How can a small protein grip a helical surface where hydrophobic side chains lie among charged ones? It has to cover the oily groups while leaving nearby charges with either water or a suitable partner. That is the problem posed by this site on a polysaccharide lyase family 7 protein from Enterobacterales.

The target sequence, possibly a single domain of the protein: MLNLNTWNLFTLPLNGGAAETAPDDLRLLAAVGDEARNDYLRGVSAIGNLIFWACDNPNYTDHKADLPALGAFLKHTADMARAAEFMAGHLDSLADSAGESANGKA

The starting design, a 78-residue minibinder: RSLRELGKLIGKYMNASSPEEAERVKRRIDEALDEILEEGEIPPDEIENILYLALFIAQNEGNEDAVEVVEELLERVQ

Predicted complex (target, then binder):
């Protein structure tokens, strides 16, 4: 059984396993990619809201340490969101191709 | 959005049923990258990372024509 997770989102196409995977499973994995991208973006939005409240708090004084760390984290998070978006599209097209073969369009 | 379309087009190219379809999809790939670059919302090094992912996929499938297409895209970004 194919595990529908972020690990398989990337590794399945890279290890040649996509050709041995049913179209429905490819689409479910593409949906994992879409969900991951959306989760990353929602997380960034939530962090932005937390930063707003942190800056409104006079007891918070760690801006100089925290902002560079948050910058690095957000850069890597955006990179992963973009990769998930690419993979979701790729897996959807593989599912389309596999479904066309199953319907006997040859 | 645009990267989702690029990923879809790479998959279509690798599974094209005829040379004519492959050529049409290749033009769509070029256009998709042009749009991504023109928008300027993604840093070039992040676009390059996505293209290396595409290259690795094409190499693992043994699709030499797709490898060549992705290598051409990389040259435009690097």
């Amino acid at each position: 059984m194919l595990n529908l997770n972020t690990w398989n989102l990337f590794t399945l196409p890279l290890n040649g396993g996509a050709a041995e995977t049913a179209p429905d499973d490819l689409r479910l994995l593409a949906a994992v990619g879409d969900e991951a991208r959306n989760d990353y973006l929602r997380g960034v939005s939530a962090i932005g809201n937390l930063i707003f409240w942190a800056c409104d708090n006079p007891n918070y004084t760690d801006h100089k340490a925290d902002l560079p760390a948050l910058g690095a984290f957000l850069k890597h998070t955006a990179d992963m969101a973009r990769a998930a978006e690419f993979m979701a599209g790729h897996l959807d097209s593989l599912a389309d191709s596999a479904g066309e073969s199953a319907n006997g369009k040859a | 959005r645009s990267l989702r379309e690029l990923g879809k087009l790479i998959g279509k190219y690798m599974n094209a049923s005829s040379p004519e379809e492959a050529e049409r999809v290749k033009r769509r790939i070029d256009e998709a990258l042009d749009e991504i670059l023109e928008e300027g919302e993604i840093p070039p090094d992040e676009i390059e990372n996505i293209l290396y992912l595409a290259l690795f996929i094409a190499q693992n499938e043994g699709n030499e024509d797709a490898v060549e297409v992705v290598e051409e895209l990389l040259e435009r970004v690097q």

All structures and changes in binding described here come from computation, and none from measurement.

The binder's first helix runs along target residues Glu85 to Ser97, while its third helix lies against target Pro13, Leu14, Phe86 and Met87. Every substitution is in the binder. Each variant is made from, and compared with, the template, meaning the best design so far.

## Along the third helix

What happens when the starting design takes Met14Leu, Ile50Leu, Phe56Asp and Glu61Trp? The set is predicted to be harmless, with no clear gain, so the template stays. Leu50 covers target Arg82, Ala83 and Phe86 as isoleucine does, and Leu14, like methionine, only grazes target His90. Asp56 largely lets go of target Leu14, while Trp61 finds target Leu94. Elsewhere two hydrogen bonds form, and two others disappear along with a contact to target Phe86, so gains and losses may cancel.

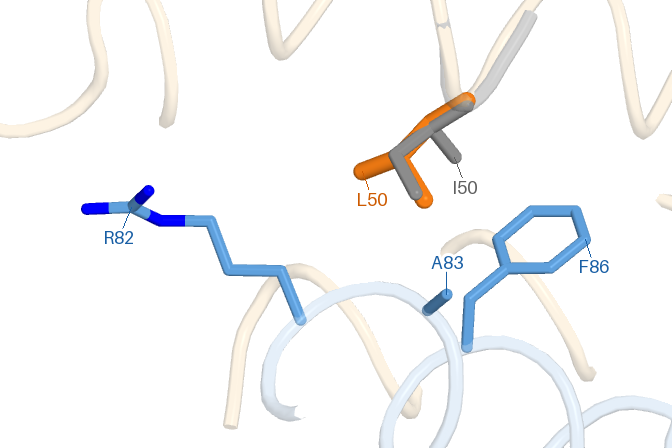
Ile50Leu beside target Arg82, Ala83 and Phe86, with the old side chain gray, the new one orange and target residues blue. Throughout, dashed lines are the polar contacts of just the one model drawn; only those that persist from model to model count as bonds in the text.

## Positions 2, 11, 46 and 57

How does the binder respond to Ser2Tyr, Gly11Glu, Glu46Tyr and Ile57Val? The modelled interaction gets much weaker, and no reliable binding arrangement emerges. In the template, Gly11 makes a backbone hydrogen bond with target His90, an approach that glutamate could obstruct. Tyrosine cannot reproduce Glu46's salt bridge to target Lys75, and valine offers less surface than Ile57.

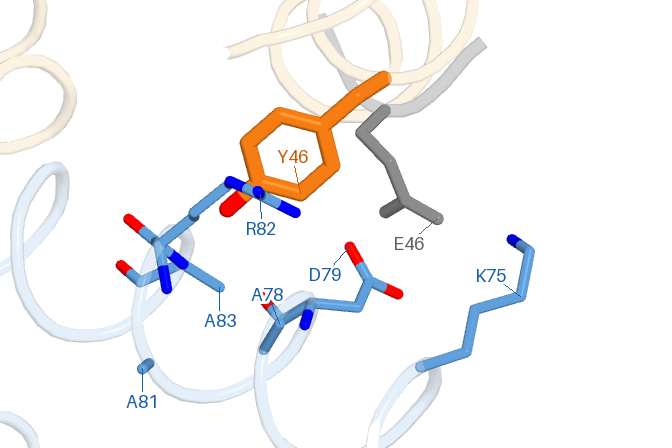
Glu46Tyr, laid onto the template's pose, near target Lys75, Asp79 and Arg82.

## Around target Met87

What comes of Leu6Met, Asp45His, Leu53Ile and Ile57Gln? They are expected to reduce affinity sharply, leaving the binder's placement uncertain. The template's Leu53 and Ile57 both rest on target Met87 and its hydrophobic neighbors. Glutamine would bring a polar amide into that patch, and isoleucine branches closer to the backbone than leucine, so either could spoil the fit.

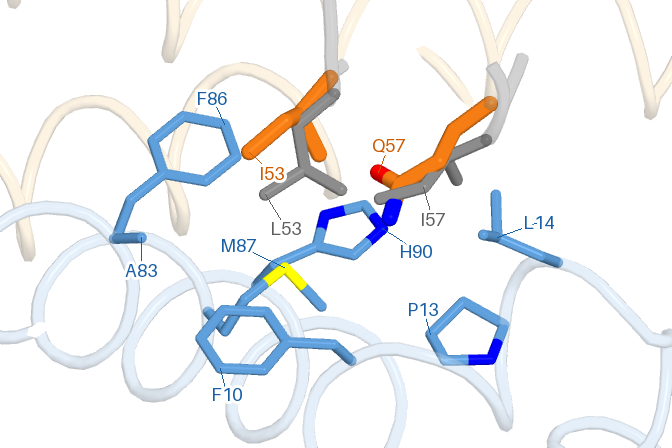
Ile57Gln and Leu53Ile with target Leu14, Phe86 and Met87.

## Early in the first helix

What do Leu3His, Gly7Tyr, Lys12Glu and Leu53Ile do together? This variant is predicted to be very damaging and has no trustworthy pose. Gly7 normally lies close enough to target His90 for a backbone hydrogen bond, and a tyrosine ring might force the helices apart. Leu3's contacts with target Arg82 and Glu85 are also at stake.

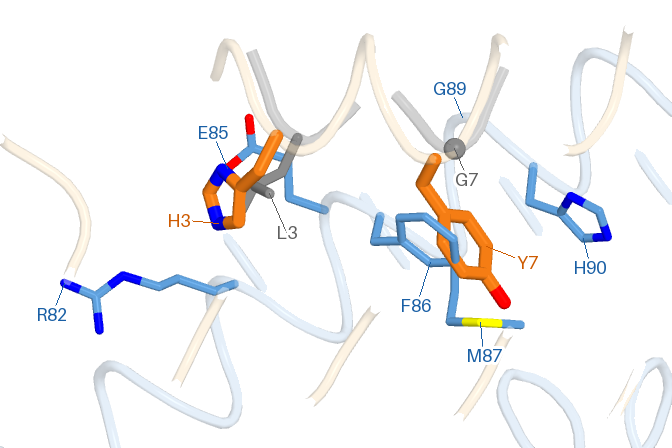
Gly7Tyr and Leu3His, overlaid on the template's pose, with target Glu85, Phe86 and His90.

## Side chains facing target Phe86

What is the effect of Lys8Thr, Ile50Trp, Ala54Val and Ile57Tyr? A large loss of affinity is expected, and the binder finds no convincing position. Ile50 and Ala54 already touch target Phe86, and Ile57 sits against target Met87 and His90. Enlarging all three plausibly overfills the interface, though the loss of Lys8's side chain beside target Ser93 may contribute.

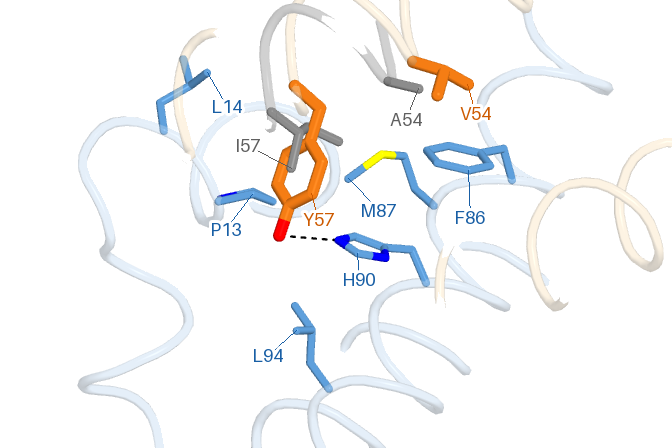
Ile57Tyr and Ala54Val with target Phe86, Met87 and His90.

## Positions 4, 6, 41 and 56

How does a variant with Arg4Ala, Leu6Ser, Glu41Asn and Phe56Met fare? It is predicted to be severely harmful to binding, with no dependable complex. The template's Arg4 forms salt bridges with target Asp34 and Asp92, which alanine cannot do. Serine is also a small, polar replacement for Leu6 against target Phe86. These seem the likeliest causes.

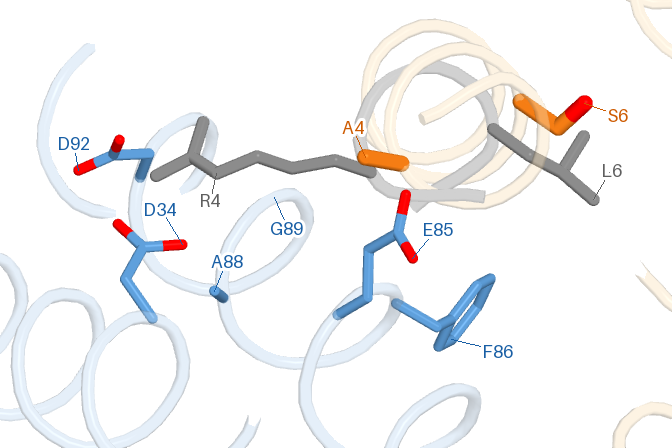
Arg4Ala and Leu6Ser, placed on the template's pose, with target Asp34, Phe86 and Asp92.

## A ring and a carboxylate

What follows from pairing Met14Phe with Leu53Glu? The modelled interaction gets weaker. Phe14 rests on target His90, which methionine only brushes, but Glu53 gives up leucine's contacts with target Phe10, Phe86 and Met87 and merely skims target Leu14. Burying a carboxylate among hydrophobic groups is costly, which may explain that retreat. Binder Asp45 also loses its salt bridge to target Lys75, and Gly11 its hydrogen bond, although Asn15 gains one.

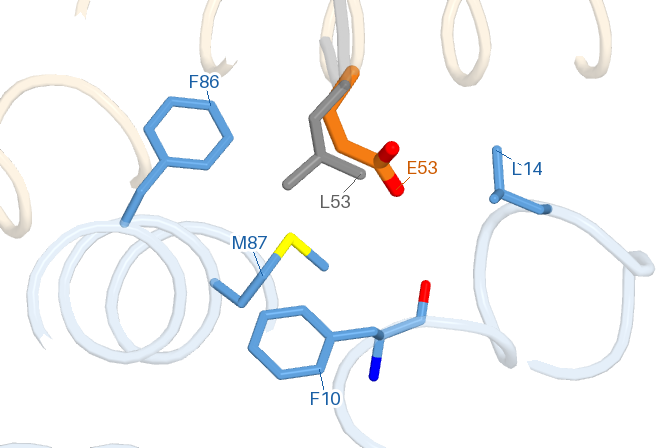
Leu53Glu with target Phe10, Leu14, Phe86 and Met87.

## Near target Arg82

Where do Leu3Arg, Gly7Ile, Ile42Gln and Phe56Met lead? Affinity is expected to fall steeply, and no credible pose remains. Leu3 and Ile42 both lie against target Arg82 in the template, so an arginine at position 3 could face a like charge. Isoleucine at position 7, like tyrosine earlier, may prevent the close approach to target His90.

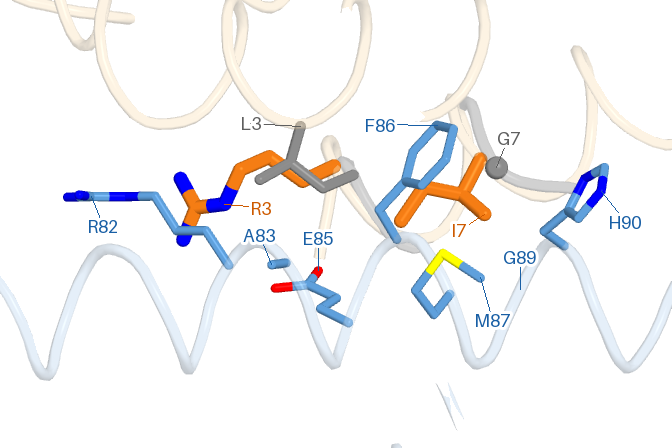
Gly7Ile and Leu3Arg, set on the template's pose, with target Arg82, Phe86 and His90.

## The amino-terminal turns

What about Leu3Ala, Arg4His, Leu6Lys and Phe56His? The combination is predicted to be highly damaging, and the binding geometry is unresolved. Histidine is shorter than Arg4 and mostly uncharged, making it an unlikely partner for target Asp34 and Asp92. Alanine also trims Leu3, and lysine would put a charge where Leu6 meets target Phe86.

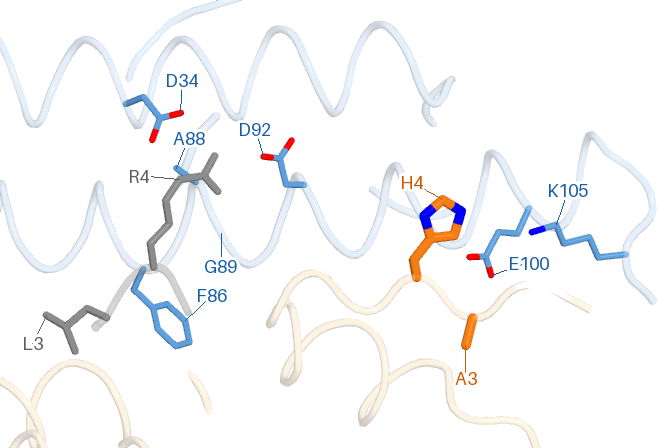
Arg4His and Leu3Ala, superimposed on the template's pose, with target Asp34, Phe86 and Asp92.

## Positions 8, 14, 60 and 61

What changes with Lys8Tyr, Met14Asn, Asn60His and Glu61Leu? The modelled interaction becomes far weaker, without a well-defined complex. Flexible Lys8 lies along target Gly89 and Ser93, and Asn60 touches target Leu14; rigid rings may suit neither place. The other two positions contact the target only lightly, and the cause remains unclear.

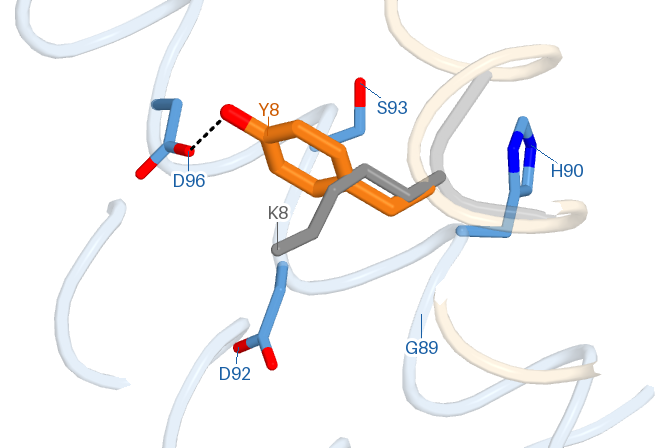
Lys8Tyr with target Gly89, His90 and Ser93.

## Charges and side-chain size

How do Leu6Arg, Glu46Lys, Ile50Ala and Glu61Tyr affect binding? They are predicted to be very harmful, and the binder cannot be placed with confidence. Lysine at position 46 could pair with target Asp79, but would replace attraction to target Lys75 with repulsion. Meanwhile Leu6 and Ile50 both give up their aliphatic cover of target Phe86, which may matter more.

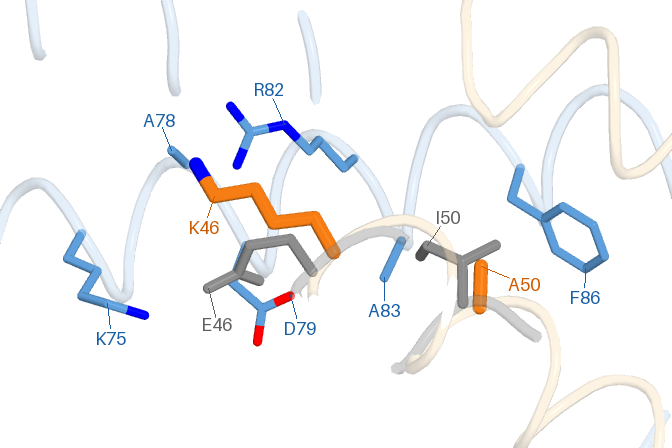
Glu46Lys and Ile50Ala, laid over the template's pose, with target Lys75, Asp79 and Phe86.

## Positions 4 and 60

What results from Arg4Asp with Asn60Tyr? The pair is expected to reduce affinity greatly, with no reliable pose. Aspartate would turn Arg4's attraction to target Asp34 and Asp92 into repulsion. That is a plausible explanation, although tyrosine could also crowd target Leu14.

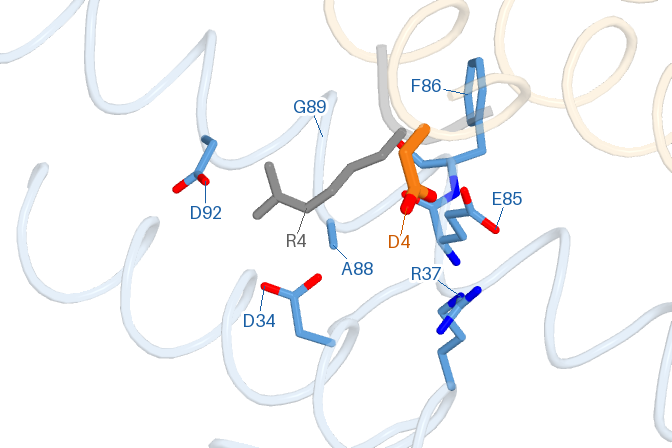
Arg4Asp, overlaid on the template's pose, with target Asp34, Glu85 and Asp92.

## Around target Pro13 and Leu14

What do Lys12Gln, Ser17Lys, Phe56Ala and Ile57Leu bring? They are expected to enhance affinity, and this variant becomes the template. Leu57 keeps isoleucine's contacts with target Pro13, Leu14, Met87 and His90 and adds Phe86, suggesting that its shape suits the patch. Gln12 gains a backbone hydrogen bond with target Ser93, and binder Asn60 bonds to the backbone of target Pro13.

The gain comes even though Ala56 hardly reaches target Leu14 and binder Asp45 loses its salt bridge. Position 17 has no steady contact before or after. No single substitution can be given the credit.

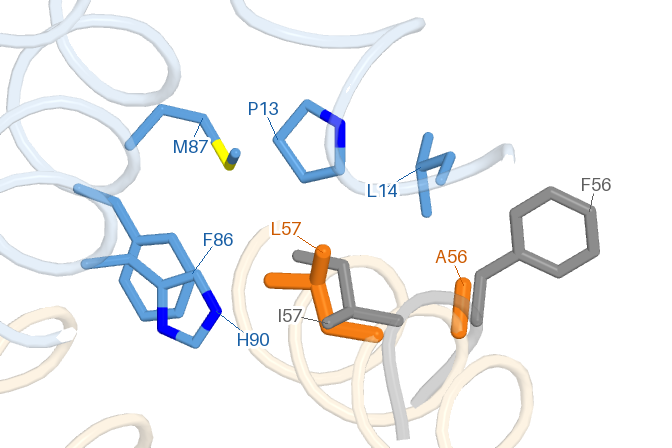
Ile57Leu and Phe56Ala with target Pro13, Leu14, Phe86, Met87 and His90.

## Positions 1, 7, 46 and 57

How does the new template take Arg1Glu, Gly7Tyr, Glu46Gln and Leu57Pro? The modelled interaction weakens drastically, and no convincing arrangement is found. Proline would remove much of Leu57's hydrophobic surface and could kink the third helix. Tyrosine again threatens Gly7's close approach to target His90.

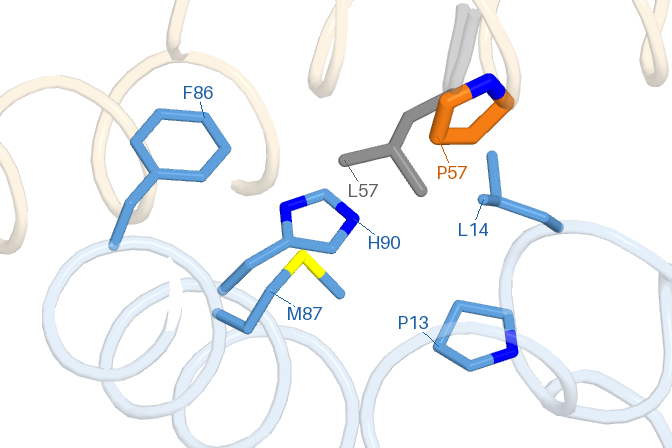
Leu57Pro, placed on the template's pose, with target Pro13, Leu14, Met87 and His90.

## Neighbors at positions 3 and 4

What happens with just Leu3Glu and Arg4Tyr? These are predicted to be severely damaging, leaving the pose in doubt. Glutamate would place a negative charge where Leu3 touches target Glu85, and tyrosine cannot replace Arg4's salt bridges. Both changes probably make this end of the binder a poorer match for its acidic surroundings.

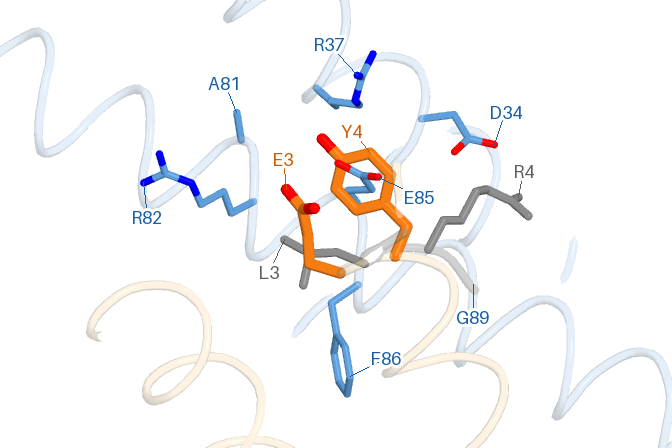
Arg4Tyr and Leu3Glu, set on the template's pose, with target Asp34, Arg82 and Glu85.

## Positions 1 and 10

What difference do Arg1His and Ile10Met make? Both together are predicted to be tolerated, with little change, and the template is kept. His1 retains the backbone hydrogen bond with target Glu85, which need not depend on the side chain. Met10, hydrophobic like isoleucine, still lies against target Phe86.

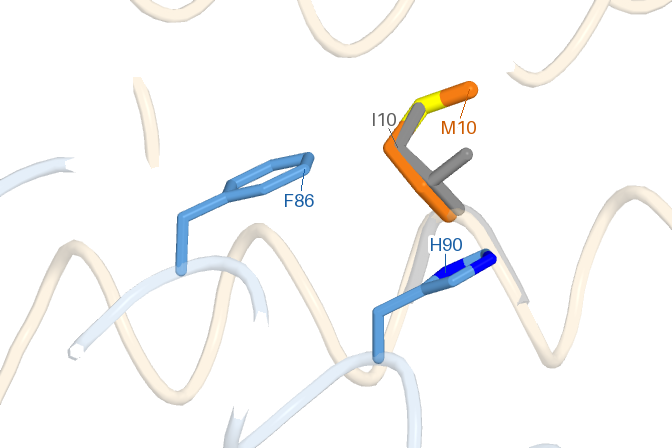
Ile10Met with target Phe86 and His90.

## Both ends of the third helix

What is the outcome of Glu46Pro with Asn60Gln? The pair is predicted to be advantageous and is carried forward in the template. Glu46 pairs with target Lys75 but also sits near the like-charged target Asp79. Pro46 drops both interactions and rests on target Arg82, and proline is often comfortable near the start of a helix.

The longer Gln60 trades asparagine's hydrogen bond to target Pro13 for broader contact with target Leu14, Asn15 and Gly16. Binder Leu53 now reaches target Leu14 too. Either substitution, or both, could account for the gain.

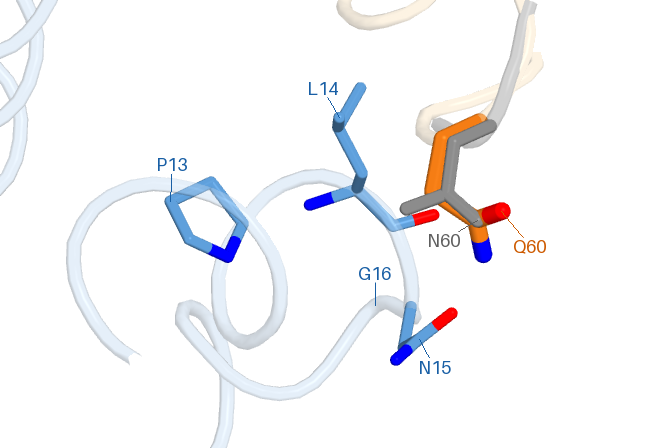
Asn60Gln with target Pro13, Leu14, Asn15 and Gly16.

## Positions 14 and 61

How do Met14Ile and Glu61Ala compare with this template? Expected affinity is about the same, so neither is adopted. Ile14 touches target His90 more lightly than Met14, while binder Leu3 gains a backbone hydrogen bond with target Glu85. Position 61 has no steady contact with either side chain.

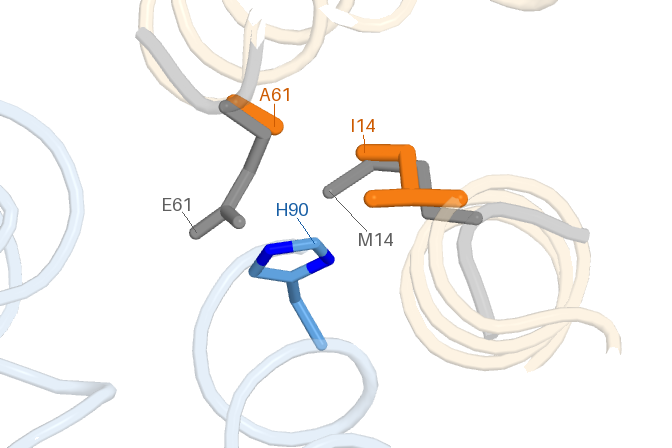
Met14Ile and Glu61Ala with target His90.

## What the target asks of a binder

The best design overall carries Lys12Gln, Ser17Lys, Glu46Pro, Phe56Ala, Ile57Leu and Asn60Gln: RSLRELGKLIGQYMNAKSPEEAERVKRRIDEALDEILEEGEIPPDPIENILYLALALAQQEGNEDAVEVVEELLERVQ

It is predicted to bind better than the starting design, through a confidently modelled interface in which Lys17 now forms a salt bridge with target Glu100.

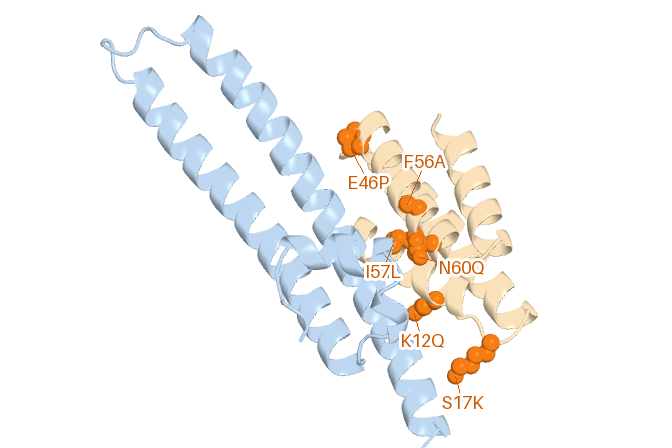
The final complex, with the target pale blue, the binder pale orange and side chains that differ from the start as orange spheres.

Because substitutions come in groups, the preferences of individual positions are inferences. The predictions favor an aliphatic surface over target Leu14, Phe86 and Met87, supplied by binder Leu6, isoleucine or methionine at 10, isoleucine or leucine at 50, Ala54, and leucines at 53 and 57. They also favor Arg4 for target Asp34 and Asp92, Leu3 beside it, and glycines at 7 and 11, where the first helix passes close to target His90.

At the edges, the modelled interface does well with Pro46 and Gln60, needs no aromatic ring at 56, and accepts some variety at 1, 14 and 61. The predictions argue against replacing Arg4, adding bulk at the two glycines, and putting charged, polar or oversized side chains into the hydrophobic center.